# A nanobody against a Microgenomates toxin

The starting design is a 117-residue nanobody (VHH) that sits against its target using CDR2, CDR3 and part of its framework. The target is a toxin from the Microgenomates group, possibly one domain of it.

Target: MKTVKLVFAFAWDKGNREKPKQHGLTLEETEEAFFDENKIIFADWKHSVTEQRVTLFGKTKQGKLLNITYINRGSKIRIITARPINKREVHLYEKAT

Starting design: QVQLQESGGGLVQAGGSLRLSCKASGITFSDLLFTWYRQAPGKERELVALINRRGRAVTVDSVKGRFTISRDNVQNTVYLEMNNLKPEDTAVYYCNAVPHRTLLSYWGQGTQVTVSS

Backbone model:
Amino acid sequence: MKTVKLVFAFAWDKGNREKPKQHGLTLEETEEAFFDENKIIFADWKHSVTEQRVTLFGKTKQGKLLNITYINRGSKIRIITARPINKREVHLYEKAT
Amino acid sequence: QVQLQESGGGLVQAGGSLRLSCKASGITFSDLLFTWYRQAPGKERELVALINRRGRAVTVDSVKGRFTISRDNVQNTVYLEMNNLKPEDTAVYYCNAVPHRTLLSYWGQGTQVTVSS
Repeated sequence: MKTVKLVFAFAWDKGNREKPKQHGLTLEETEEAFFDENKIIFADWKHSVTEQRVTLFGKTKQGKLLNITYINRGSKIRIITARPINKREVHLYEKAT
Repeated sequence: QVQLQESGGGLVQAGGSLRLSCKASGITFSDLLFTWYRQAPGKERELVALINRRGRAVTVDSVKGRFTISRDNVQNTVYLEMNNLKPEDTAVYYCNAVPHRTLLSYWGQGTQVTVSS
């Protein structure tokens, strides 16, 4: 775990704990992206029907760049999807760094 | 209470300029990642520009070279400088902030930009 003090927790349950594994990611790896100091975050209005979905691009400790969609539920983060970033998305992340 | 207060919108002729402001209060400004969005009538809200905590800025291709996002950590304000405005830039512009430590999303109320030909 990074030394940065979090004021949120991750919500993993039966409905989402297997989502990262579909793309070869561990839960720990997926959580690491949220600590990337160079992360970028933007709202996903196209898919925000009932709750505001948010997209995060962030790197894991081993340097893998992820595209993560999450929602906030109080002080908890519920990850909806997590996958490696694609080529078009890399350019947005690199420009922001 | 966290507030984002947008200002600077209005009516301008094509080729003109506006500067939008988003003033943040009730939260540590240096913790925030900022994004400007816009929504034209009948269209979905779309990303325009973003700026990270270190001041690195990105604009989308459709406004590249015309729009500039910046932040002033002394005034707790984020700006969107819009130059050479076109009628297709007509939209409500929204400021969004996300603190890196909580990841909660905060929105301003929106400010109308209308560009007449």

All structures and effects here come from computational prediction and assessment of the interface, with nothing measured. Numbering runs sequentially along each chain, not by an antibody scheme.

In the binder's CDR3, L103 rests in a hydrophobic pocket of target F8, F34, Y70 and I77. In CDR2, R53 and R54 reach target E37 and N38, while R56 and V58 lie along the target's C-terminal end. Framework residues Y37 and W107 cover target A43 and W45.

Each design mutates the running best, initially the starting design. Mutations always refer to binder positions.

## CDR2 and CDR3 side chains

Q: What does R56Q/L103V do?

A: Computed binding goes down sharply. Beforehand, binder R56 lies against target A96 and T97, and binder L103 fills the pocket while its backbone hydrogen-bonds to target Y70 and N72. The mutant cannot be placed reliably on the target. Valine may be too short for the pocket, though the mutations are not tested separately.

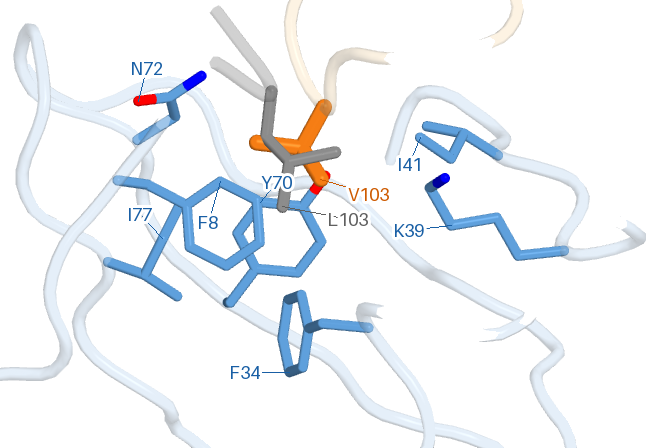
L103V among target F8, F34, Y70 and I77, with the old side chain gray, the new one orange and target residues blue. Throughout, dashed lines are the polar contacts of just the one model drawn; the discussion ignores those that don't recur across predictions.

Q: How does R53Y in CDR2 fare?

A: It scores about level with the running best and is not kept. The arginine's salt bridge with target E37 gives way to a hydrogen bond from tyrosine to that residue's backbone. The charge pair therefore seems replaceable.

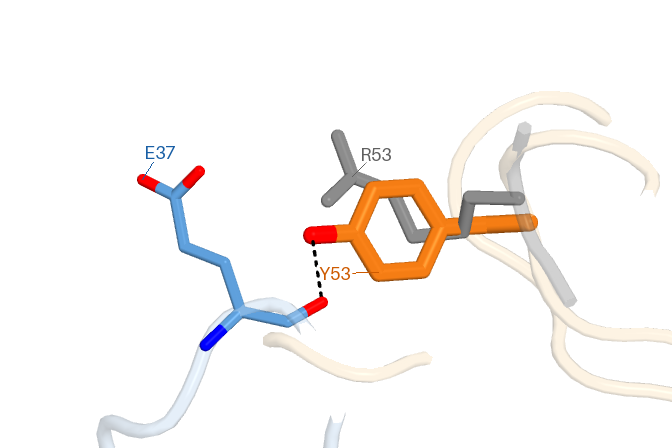
R53Y beside target E37.

Q: What follows from V58I in CDR2?

A: Computed binding is essentially unchanged, and valine stays. It touches target L92, K95 and A96 on the C-terminal helix, whereas isoleucine retains L92 and A96. The extra carbon appears to find nothing useful to cover.

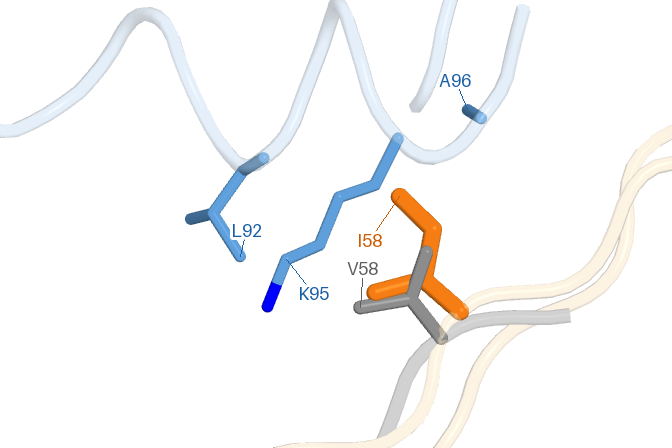
V58I with target L92, K95 and A96.

Q: What is the effect of R101K/L104F in CDR3?

A: The modelled interface holds steady, and neither mutation is adopted. Binder R101 only grazes the target loop from K5 to F8, while K101 makes a backbone-to-backbone hydrogen bond with target V7. At position 104, phenylalanine leans on target N72 as leucine does, so the ring brings no new partner.

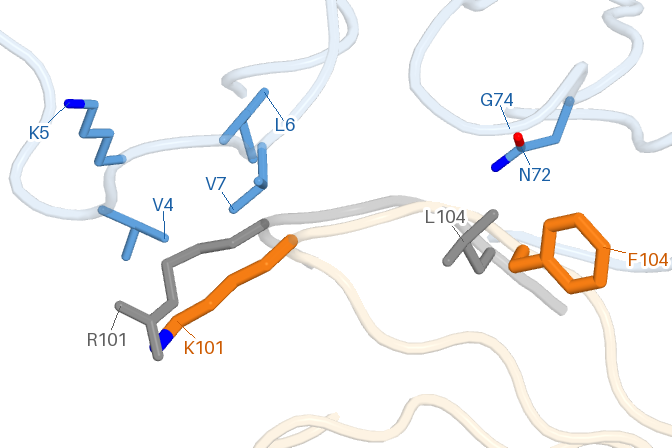
R101K/L104F with target V4 to V7, N72 and G74.

Q: How does R56K compare?

A: The score stays about the same, so arginine remains. Lysine reproduces its packing against target A96 and T97 and its hydrogen bond to the T97 backbone. Either long, positive side chain seems to suit this end of the target.

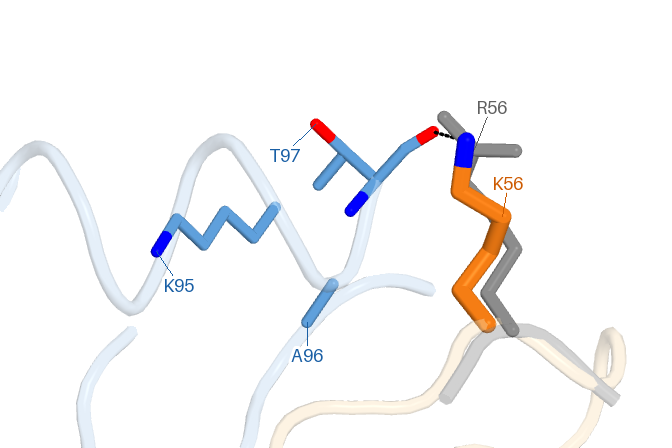
R56K beside target K95, A96 and T97.

## CDR1 and its neighbouring loops

Q: What happens with L33D/R56I?

A: Computed binding hardly moves, and the pair is set aside. In CDR1, leucine and aspartate alike only brush target K39 and I41. Binder I56 keeps the packing against target A96 and T97 without arginine's hydrogen bond, while binder W107 gains a hydrogen bond to target Q52. A positive charge at 56 looks dispensable, at least in this pairing.

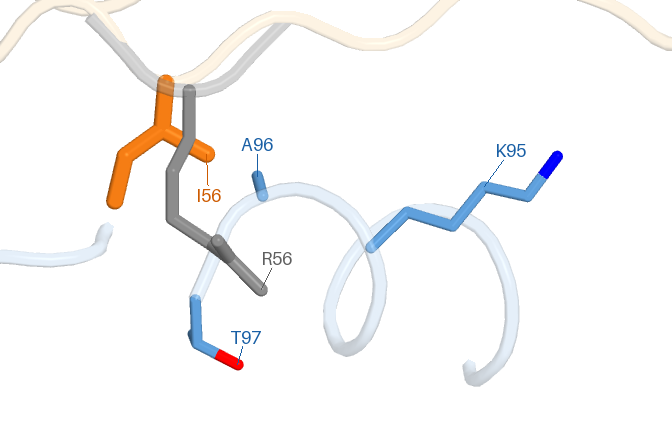
R56I beside target K95, A96 and T97.

Q: What does T102F do in CDR3?

A: It is predicted to impair binding. Threonine sits against target V7, and with phenylalanine the model finds no dependable binding arrangement. The ring may be too bulky here, but there are no new contacts to check that against.

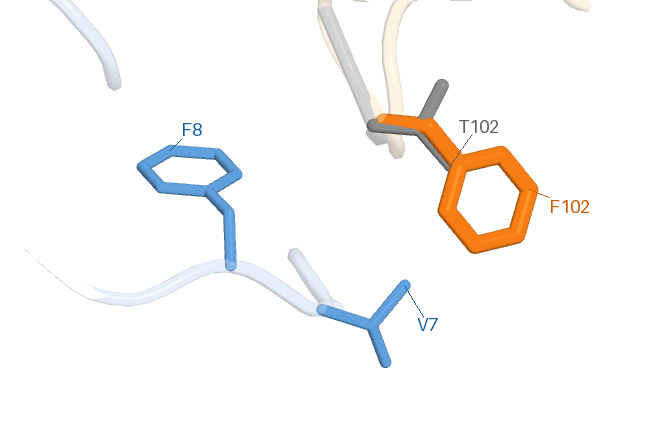
T102F near target V7 and F8.

Q: How does L33I/S105P fare?

A: Computed binding goes up, and this design becomes the running best. In CDR3, S105 scarcely reaches target N72, whereas proline packs against target A43, Q52 and V54. Position 33 goes from glancing contact to resting on target I41. Binder R101 also meets target L6, and binder W107 hydrogen-bonds to target Q52.

Both mutations lay nonpolar surface on the target's strands, and proline may also stiffen CDR3. Either or both could account for the gain.

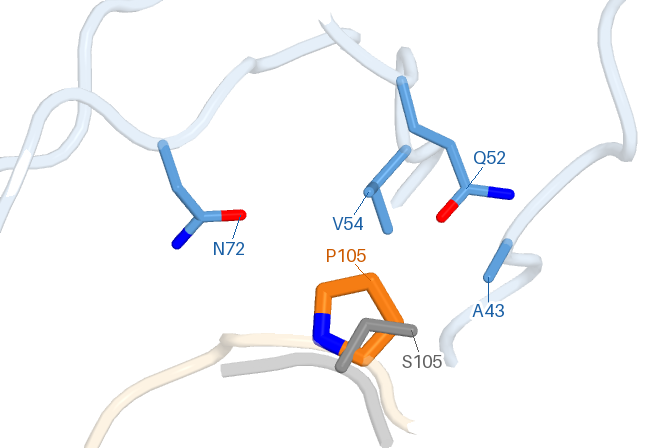
S105P with target A43, Q52, V54 and N72.

Q: What comes of N52S/A57G in CDR2?

A: The modelled interface improves, and both mutations join the running best. Binder N52 hydrogen-bonds to the backbone of target A96 in the starting design, but only skims it once L33I/S105P is present. Serine restores that bond and packs against A96, and binder R53 adds a hydrogen bond to the target E37 backbone.

Binder A57 has faint contact with target K95, and glycine has no lasting contact. A smaller side chain at 52, a more flexible backbone at 57, or both may let the loop settle.

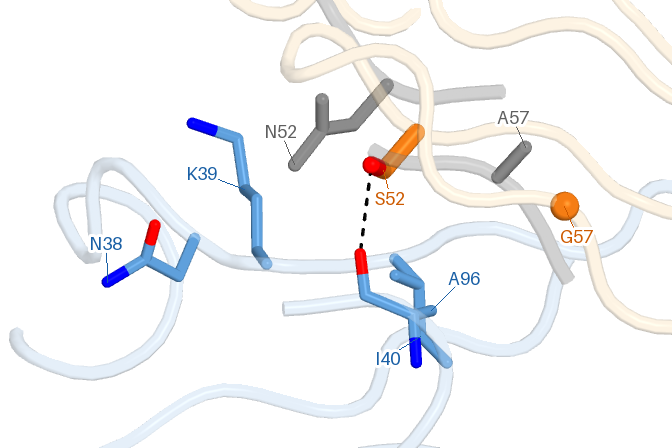
N52S/A57G with target N38, K39, I40 and A96.

Q: What does R101S change?

A: The design scores roughly even with the running best and is not retained. Arginine here lightly touches target V7 and F8. Serine contacts target L6 and pairs backbone to backbone with V7, and binder H100 gains packing on target K39. These added contacts bring no clear predicted benefit.

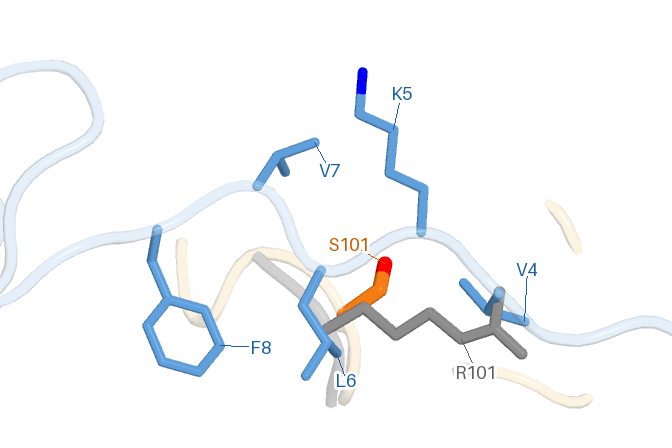
R101S along target V4 to F8.

## Around the target's E37 to F42 stretch

Q: What is the result of I33V/L50R?

A: It scores far below the running best. Binder I33 lies on target K39 and I41, and binder L50 in CDR2 on target I40 and F42. Valine keeps no stable contact, and arginine merely grazes target I40 and I41. Binder S52 and R54 also lose their hydrogen bonds to target A96 and N38, although CDR3 picks up some packing.

A charged group probably suits this hydrophobic patch poorly, but the shortening at 33 may share the blame.

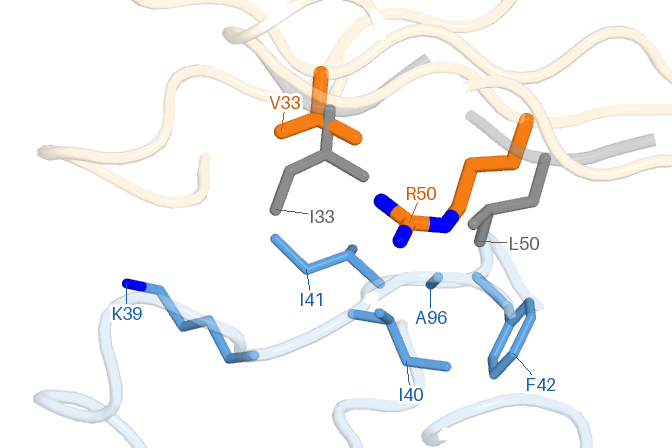
I33V/L50R with target K39 to F42 and A96.

Q: How does R56D/H100Q turn out?

A: The modelled interface deteriorates. Aspartate at 56 still touches target A96 but loses arginine's packing and hydrogen bond with T97, and binder R53 loses its bond to the target E37 backbone. In CDR3, the backbone hydrogen bond from H100 to target K39 is replaced by one from glutamine.

Since isoleucine at 56 also lacks the T97 bond without an evident cost, the negative charge or lost packing is a likelier cause. H100Q may contribute too.

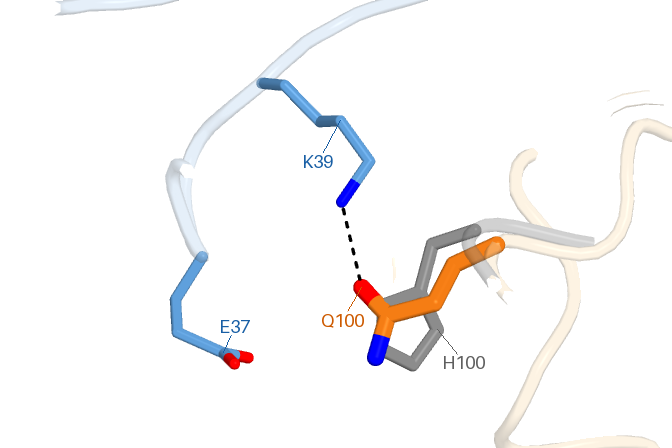
H100Q near target E37 and K39.

Q: What does V98M do in CDR3?

A: Computed binding goes down. Both side chains rest on target I41, but contacts disappear elsewhere: binder R56 and L103 lose hydrogen bonds to target T97 and Y70, respectively, and binder T102 comes off target V7. The longer methionine may nudge the binder out of its fit.

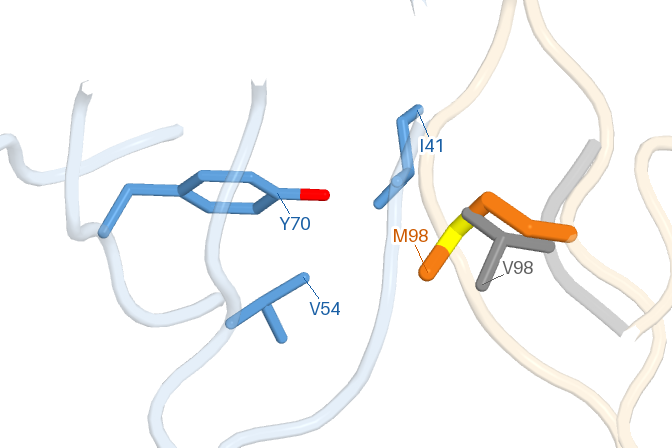
V98M with target I41, V54 and Y70.

Q: What happens with H100N/L104P?

A: This pair is predicted to impair binding. Asparagine hydrogen-bonds to target K39 in place of histidine's backbone bond, while proline gives up most of leucine's contact with target N72. Contacts around target V7 rearrange, and binder S52 and R53 lose their bonds to the backbones of target A96 and E37. Proline may distort the loop beside binder L103, though its effect cannot be separated from that of H100N.

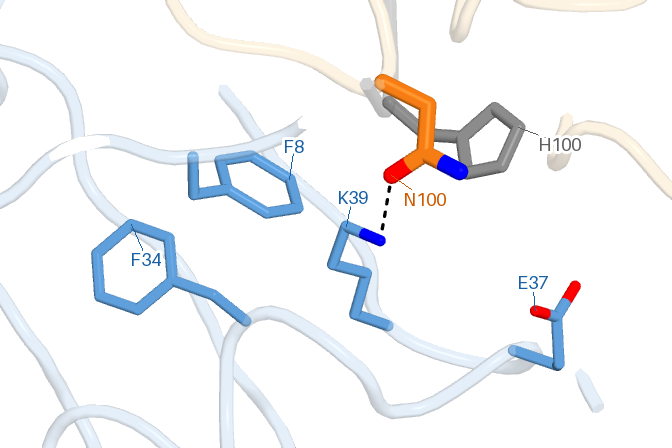
H100N with target F8, F34, E37 and K39.

Q: How does L50I/R54Y compare?

A: It scores below the running best. Isoleucine at 50 keeps target F42 but trades I40 for L92. Tyrosine at 54 hydrogen-bonds to target E37 instead of arginine's partner N38, and binder T102 loses target V7. Leucine's shape, the N38 bond or both may matter.

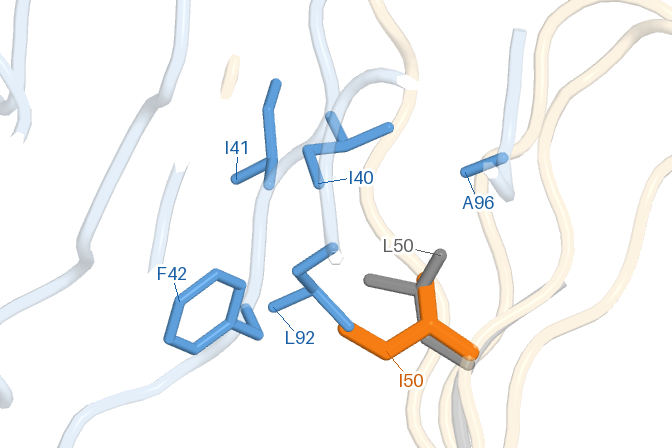
L50I with target I40, I41, F42, L92 and A96.

## CDR3 and the target's N-terminal segment

Q: What follows from P99S in CDR3?

A: The mutation is predicted to improve binding and enters the running best. Proline has no persistent target contact, and serine only brushes target I41, so the effect is probably indirect. Binder R101 now packs against target V4 and L6, and binder I33 against target I40, while binder T102 leaves target V7. Removing proline's backbone constraint may let CDR3 lie more closely along the target.

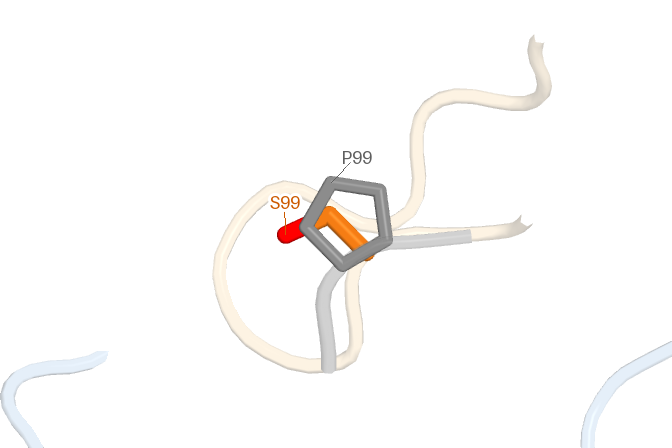
P99S, with no target residue close enough to be drawn.

Q: What is the effect of L50S/R101N?

A: Computed binding goes down, and the running best stands. Serine at 50 keeps target I40 but loses F42. Asparagine at 101 preserves the backbone pairing with target V7, but lacks arginine's packing along V4, K5 and L6 and its hydrogen bond to the K5 backbone.

The binder also shifts, bringing its T35 and L47 onto target I41 and F42 and pulling its S52 off target A96. Both new side chains are shorter, so lost packing at either site could explain the decline.

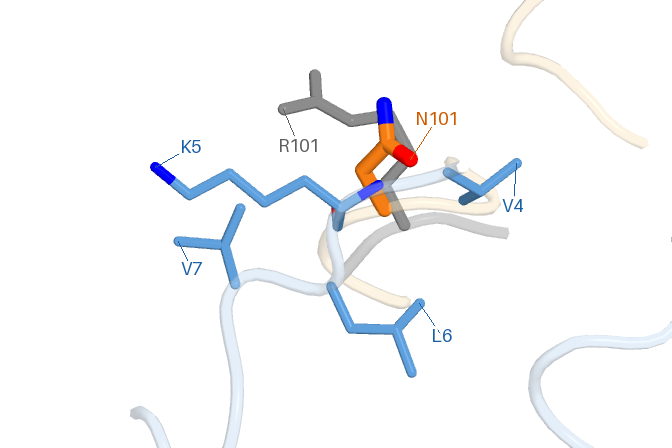
R101N along target V4, K5, L6 and V7.

## The whole interface

The overall best design carries L33I/N52S/A57G/P99S/S105P. It scores far above the starting design, and its interface is predicted with confidence.

Final design: QVQLQESGGGLVQAGGSLRLSCKASGITFSDLIFTWYRQAPGKERELVALISRRGRGVTVDSVKGRFTISRDNVQNTVYLEMNNLKPEDTAVYYCNAVSHRTLLPYWGQGTQVTVSS

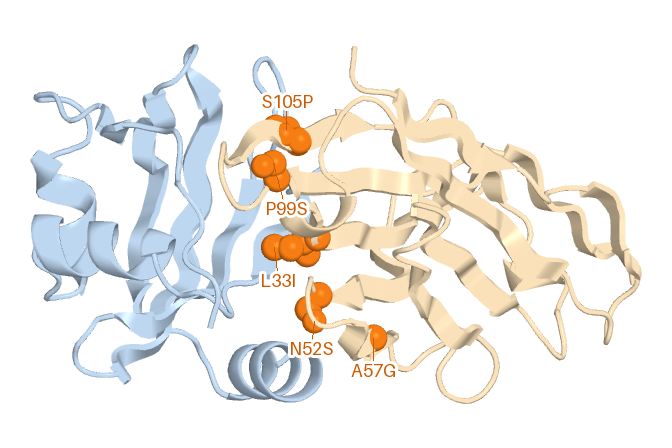
The final complex, with the target pale blue, the binder pale orange and side chains that differ from the start as orange spheres.

The predictions favor close nonpolar packing on the target's strands: binder I33, L50 and V98 over target I40 to F42, and binder P105 on target Q52 and V54. Binder L103 fills the pocket of target F8, F34, Y70 and I77. The framework aromatics Y37 and W107 cover target A43 and W45, although no mutation tests them.

Around this core, they favor small residues that may help the loops settle, namely S52 together with G57 in CDR2, and S99 in CDR3. Binder R54 supplies a hydrogen bond to target N38. Position 101 tolerates lysine or serine while P99 is present, but alongside S99 a long arginine lies against target V4 to L6. Binder positions 53, 56 and 58 allow some variety, including tyrosine at 53, lysine or isoleucine at 56 and isoleucine at 58.

The clearest predicted liabilities are the larger methionine at 98 and phenylalanine at 102, each tested alone. Paired mutations also argue, less directly, against replacing binder L50, R54 or H100, shortening I33 or L103 to valine, and placing aspartate at 56 or proline at 104.